# Reading a minibinder's interface with a thioredoxin-like protein

The target is a thiol-disulfide isomerase or thioredoxin from Pseudomonadota, and the starting design is an 81-residue minibinder.

Target sequence: MKKIKFSYFVIALPLLFASPSFAEHLERASSSCHLTTLDGQPTYDLQELKGKVVYMDFWASWCPPCIKSFPFLNQLEQDLKDEGLHVVGINLDEKVTDAQEFLAKNPVDFSIVADPSKQCAKVFELMAMPTSYLIDRNGNIRHVHQGFRSGESEELRALITQLLKE

Starting design: MSEEFEEWKKYILERFRKAGISEEEIKEIEEKMNKNREKLEKHFQQLKQLVDLPPKEILEYLKEILKKLDENPNFLDVFVR

Backbone model:
């Protein structure tokens, strides 16, 4: 009497899911980028900004040209905050007192936070200052703006307004 | 890369002369830049965009950078190369 051993190897097709081609920028940044208040207390995580259009500006008190953008950022905050814009200035000063003295002379209407570990600057691949990042409601960087000249404000405002309507 | 940095430095110093910045002040800033050449050249991306500023503002920013380098030689490492 013949013993039939049926060994069917069902070749399980490996489910090769191609990884999603990218993760959104704020999600990837949140694991390394830990923001504080200027005096070093915990503050919001970048992922808490999802659902808003974010204008993120890196600055330091030793960066005199960083002041050039502040009137524009104040105006954006005043005009578009209620439409879902969040303007944030990320400070890179090594001494908190330098940042505080700078802001006493140059008051702002937008959110100020610090990147004391410099990990936010590294994750966003900051190459120079002033540099700003325009981030859509899904947490994706849509524009990187290096430097600031007054003639560029209308183009930037138009782009922000477009992202607010998405 | 060292050629591009030297060309930028020469251009900036000439802009200082044309703006009426004193030869004494130009010599002082040039000496400080030469002393810190390796660190400035390493972070040339931060320096390139200074050409868009008025000459006196370029001078002010360079003075701040050079002051901070004296306090912390690695302070520019916040910038990606």

The binder's third helix lies against target Met127 to Met129, its fourth covers target Trp62 to Pro65, and its tail runs from target Trp62 toward Glu125 and Leu126. All structures and binding effects here are computed, not measured. Each step mutates the template, meaning the best design so far.

## Phe75Met

Binder Phe75, in the tail, rests on target Trp62. Does Phe75Met strengthen the binder's hold?

Yes, predicted binding strengthens, and this becomes the template. Methionine keeps the contact, and its flexible chain may fit the indole ring better. Binder Asp52 loses its salt bridge to target Arg149.

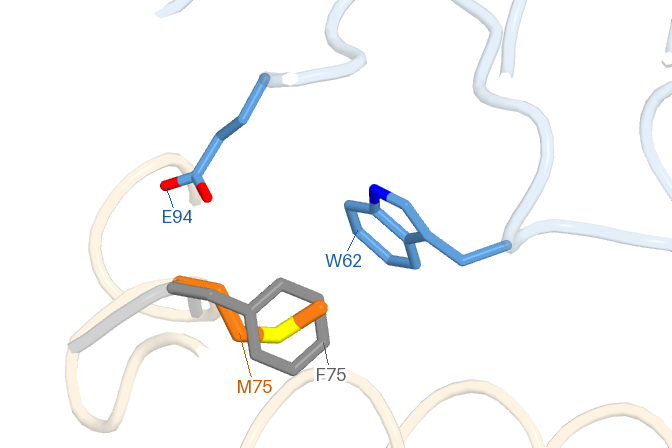
Phe75Met near target Trp62 and Glu94, with the old side chain gray, the new one orange and target residues blue. Dashes in these pictures mark polar contacts in a single prediction; the text counts only contacts that most of the models share.

## Glu64Arg

Binder Glu64, in the fourth helix, lies against target Trp62 and Pro64. Would you class binding after Glu64Arg as increased, decreased or unchanged?

Decreased, in the prediction, so Glu64 stays. Arginine keeps both contacts and adds a hydrogen bond to the backbone of target Ser61, so the contacts do not explain the loss.

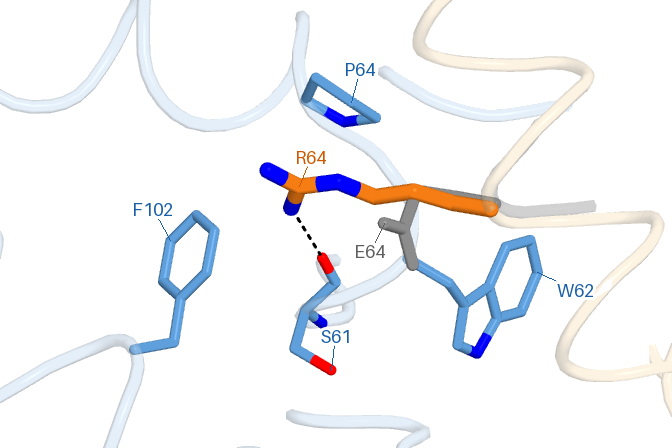
Glu64Arg with target Ser61, Trp62, Pro64 and Phe102.

## Asp52Gly, Glu57Asp and Glu60His

Binder Asp52 grazes target Arg149, Glu57 pairs with target Lys68, and Glu60 leans on target Pro64. Does binding get worse or better with Asp52Gly, Glu57Asp and Glu60His together?

Much worse, most likely, and all are dropped. No reliable bound structure emerges. A shorter acid might miss the lysine and glycine might loosen the third helix, but the effects cannot be separated.

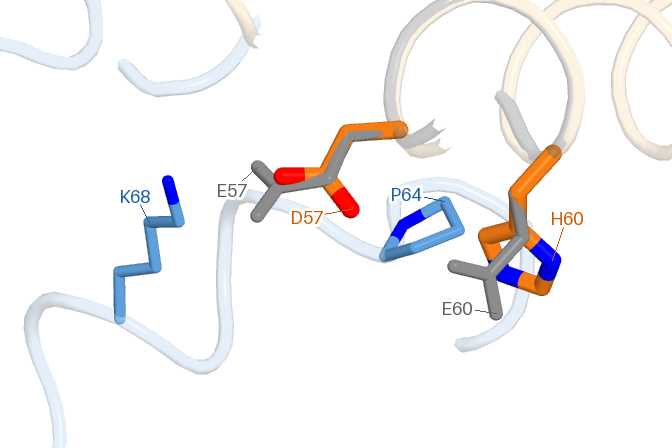
Glu57Asp and Glu60His overlaid on the template's pose, beside target Pro64 and Lys68.

## Glu64Val, Asp77Gln and Phe79Trp

Binder Glu64 touches target Trp62 and Pro64, Asp77 has no steady partner, and Phe79 nestles among target Trp62 and Leu126 to Met129. Do Glu64Val, Asp77Gln and Phe79Trp tighten the grip?

No, predicted binding is far weaker, and the template stands. The binder cannot be placed with confidence. Tryptophan may crowd its site, or valine may suit the helix poorly.

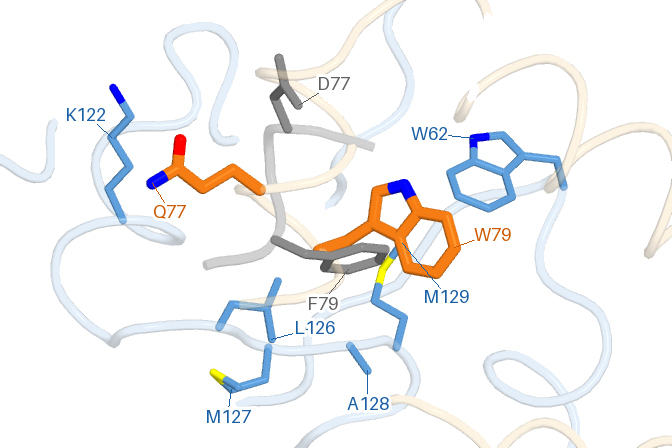
Phe79Trp and Asp77Gln with target Trp62, Lys122 and Leu126 to Met129.

## Glu60Tyr

Binder Glu60 sits against target Pro64. Does Glu60Tyr leave binding increased, decreased or unchanged?

Sharply decreased, by prediction, so Glu60 remains. The docking becomes uncertain. Aromatic rings often stack well on proline, but there may be no room for one here.

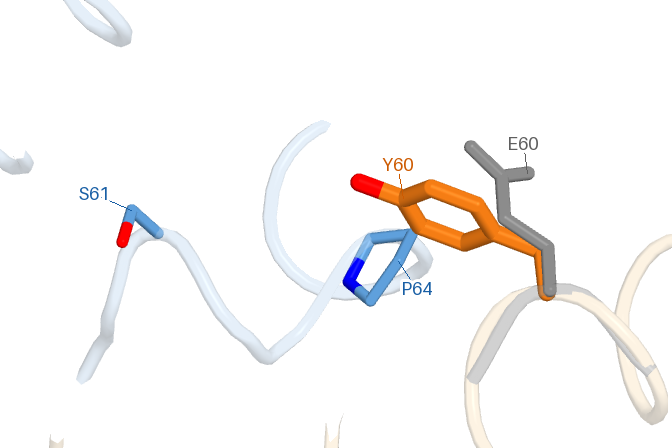
Glu60Tyr overlaid on the template's pose, near target Ser61 and Pro64.

## Asn72Met

Binder Asn72, just past the fourth helix, brushes target Glu94. Can you tell whether Asn72Met makes binding worse or better?

Much worse, most likely, with no dependable pose, and it is set aside. So faint a contact explains little, but asparagine often shapes turns and may position the tail.

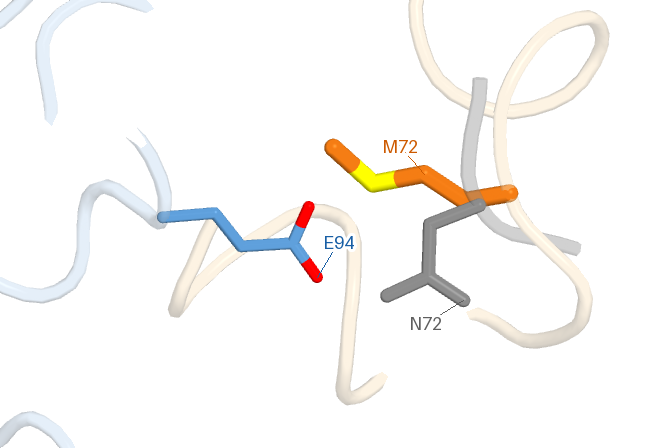
Asn72Met overlaid on the template's pose, beside target Glu94.

## Asp52Arg

Binder Asp52, in the third helix, only just reaches target Arg149. Does Asp52Arg strengthen the hold?

Yes, modelled binding strengthens, giving a new template. The arginine sits near the like charge of target Arg149, which would ordinarily repel it, so the contacts leave this gain unexplained.

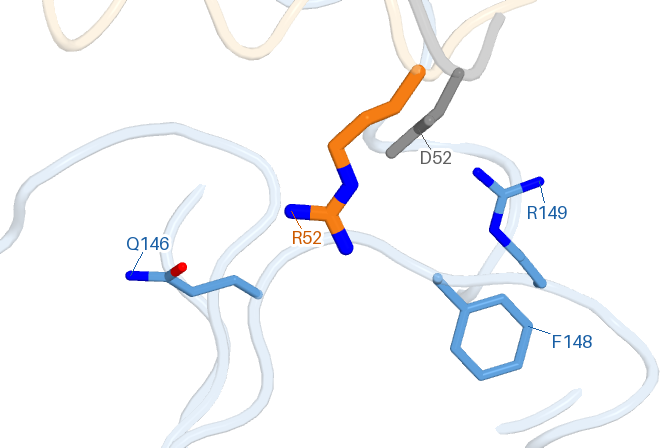
Asp52Arg with target Gln146, Phe148 and Arg149.

## Tyr61Arg, Glu71Leu and Val78Leu

Binder Tyr61 covers target Trp62 to Pro65 and hydrogen-bonds to the target's Met129 backbone. Binder Glu71 pairs with target Lys95, while Val78 touches target Trp62, Leu92 and Lys118. How would you classify the effect of Tyr61Arg, Glu71Leu and Val78Leu?

As a large predicted decrease, so none is kept. No trustworthy pose remains. Losing the tyrosine ring is a plausible cause, though the salt bridge goes too and no mutation is isolated.

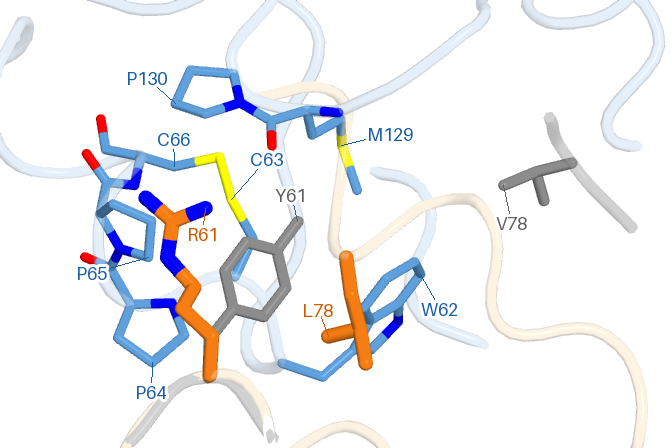
Tyr61Arg and Val78Leu overlaid on the template's pose, with target Trp62 to Cys66, Met129 and Pro130.

## Ile65Asp

Binder Ile65, in the fourth helix, contacts target Trp62. Is binding worse or better with Ile65Asp?

Far worse, most likely, and Ile65 stays. The binder finds no convincing placement, perhaps because burying a charge beside the indole is costly.

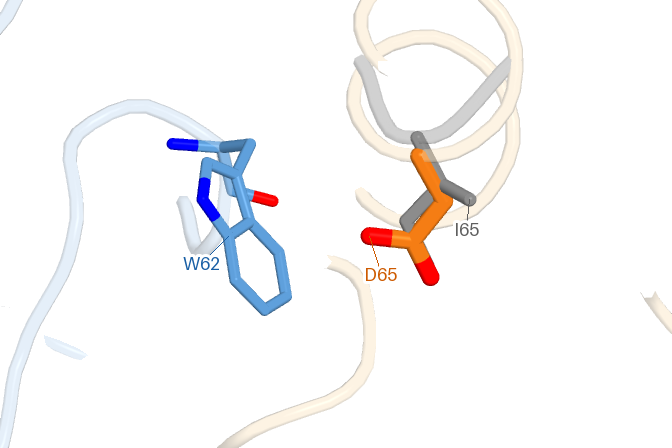
Ile65Asp overlaid on the template's pose, next to target Trp62.

## Phe79Met

Binder Phe79 spans target Trp62 and Leu126 to Met129. Does Phe79Met improve the hold?

No, predicted binding gets much weaker, so it is discarded. Methionine keeps target Met127 to Met129 but loses Trp62 and Leu126. New contacts elsewhere, including binder Leu53 with target Phe148, suggest the binder shifts without making up the loss.

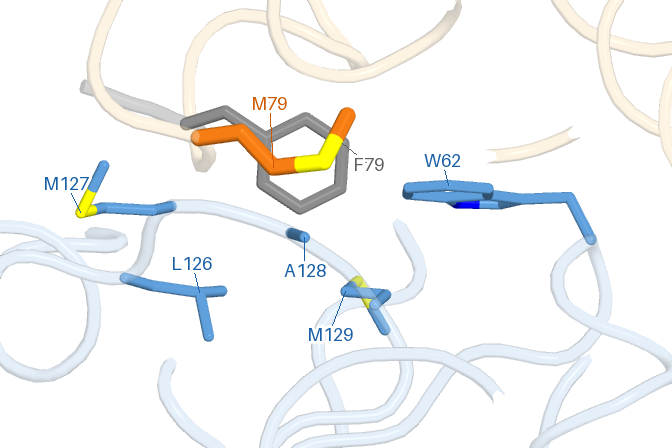
Phe79Met among target Trp62 and Leu126 to Met129.

## Gln46Phe

Binder Gln46, in the third helix, skims target Met127. Is binding increased, decreased or unchanged by Gln46Phe?

Increased, as modelled, and the mutation joins the template. The ring settles on target Ala128, probably covering a nonpolar patch better than glutamine can. Binder Asn72 meanwhile leaves target Glu94.

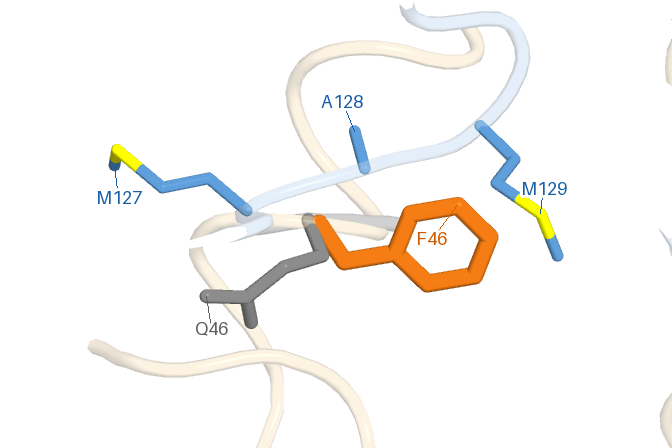
Gln46Phe beside target Met127, Ala128 and Met129.

## Val78Trp

Binder Val78 meets target Trp62, Leu92 and Lys118. Would you expect worse or better binding from Val78Trp?

Worse, most likely, so valine stays. Tryptophan keeps those partners and adds target Ala121 and Leu126. The wider contact does not explain the loss, though its bulk may strain the tail.

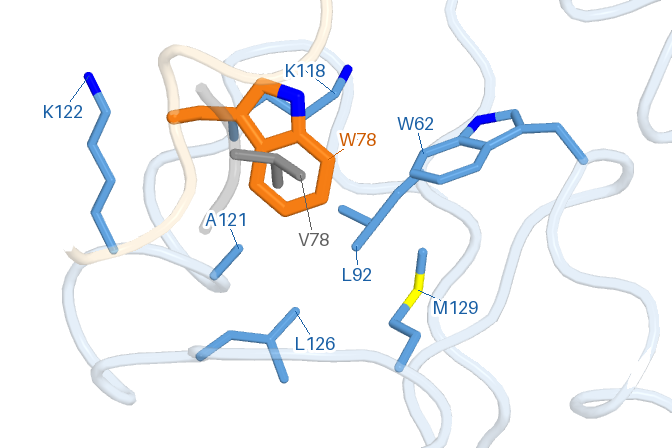
Val78Trp with target Trp62, Leu92, Lys118, Ala121, Lys122, Leu126 and Met129.

## Phe79Leu

Binder Phe79 still bridges target Trp62 and Leu126 to Met129. Does Phe79Leu strengthen binding?

No, predicted binding stays roughly where it was, and the template keeps phenylalanine. Leucine touches target Leu126 to Ala128 but gives up Trp62 and Met129. Unlike methionine, it retains target Leu126, which may be why it is tolerated.

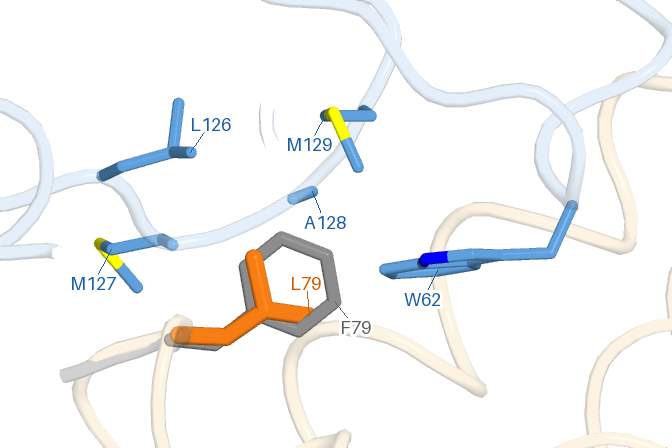
Phe79Leu among target Trp62 and Leu126 to Met129.

## Ile65Trp

Binder Ile65 now touches target Trp62 only lightly. Would you class binding with Ile65Trp as increased, decreased or unchanged?

Greatly decreased, in the prediction, so it is not kept. The new ring reaches target Trp62, but binder Tyr61 loses that contact, and binder Leu53 and Glu60 leave target Pro65 and Pro64. The bulk seems to pry its neighbours away.

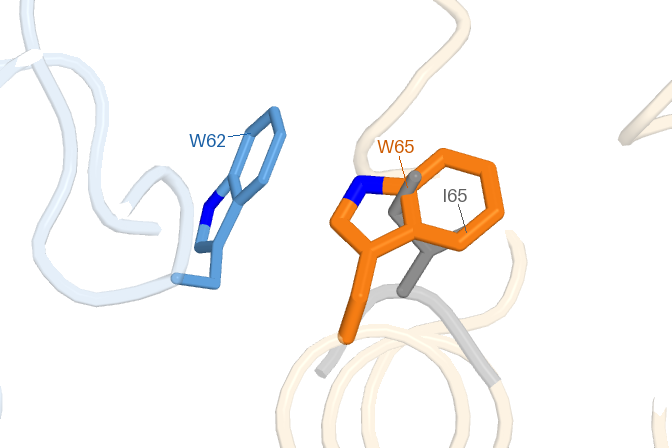
Ile65Trp against target Trp62.

## Met1Gly, Gln49Ser and Val80Lys

Binder Met1 has no steady partner, and Gln49 rests on target Ala128. Binder Val80 touches target Glu125 and shares a backbone hydrogen bond with target Leu126. Do Met1Gly, Gln49Ser and Val80Lys make binding worse or better?

Better, most likely, and all are carried forward. Gly1 stays clear of the target and Ser49 only grazes its Ala128. Lys80 keeps the backbone bond, touches target Met127 and forms a salt bridge with target Glu125, while binder Gln45 gains contact with target Met127. The charge pairing may help, but no mutation is tested alone.

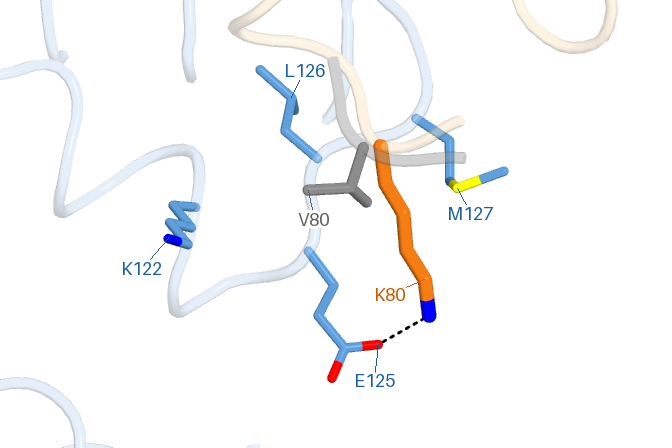
Val80Lys with target Lys122, Glu125, Leu126 and Met127.

## What this target wants

The best design carries Met1Gly, Gln46Phe, Gln49Ser, Asp52Arg, Phe75Met and Val80Lys. It has a confidently modelled interface and is predicted to bind far better than the start.

Final design: GSEEFEEWKKYILERFRKAGISEEEIKEIEEKMNKNREKLEKHFQFLKSLVRLPPKEILEYLKEILKKLDENPNMLDVFKR

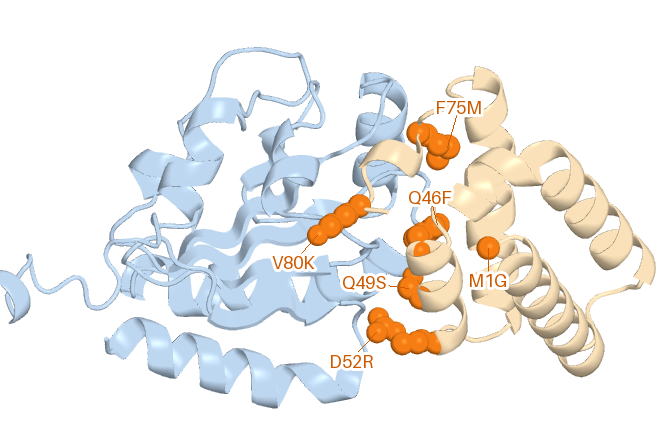
The final complex, with the target pale blue, the binder pale orange and mutated side chains as orange spheres.

The predictions favor surrounding target Trp62 with well-sized, largely nonpolar side chains: binder Tyr61, Ile65, Met75, Val78 and Phe79, with leucine tolerated at 79. They also favor binder Phe46 on target Ala128 and, for unclear reasons, arginine at binder position 52.

Around this core, the favored design keeps binder Glu60 and Glu64 against target Pro64, and Asn72 at the start of the tail. Binder Glu57, Lys68 and Lys80 pair with target Lys68, Asp98 and Glu125 respectively, though none of these pairs is tested alone.

In the binder, the predictions argue against extra bulk at 60, 65 and 78, aspartate at 65, arginine at 64, and methionine at 72 or 79. Fit appears to matter more than added contact.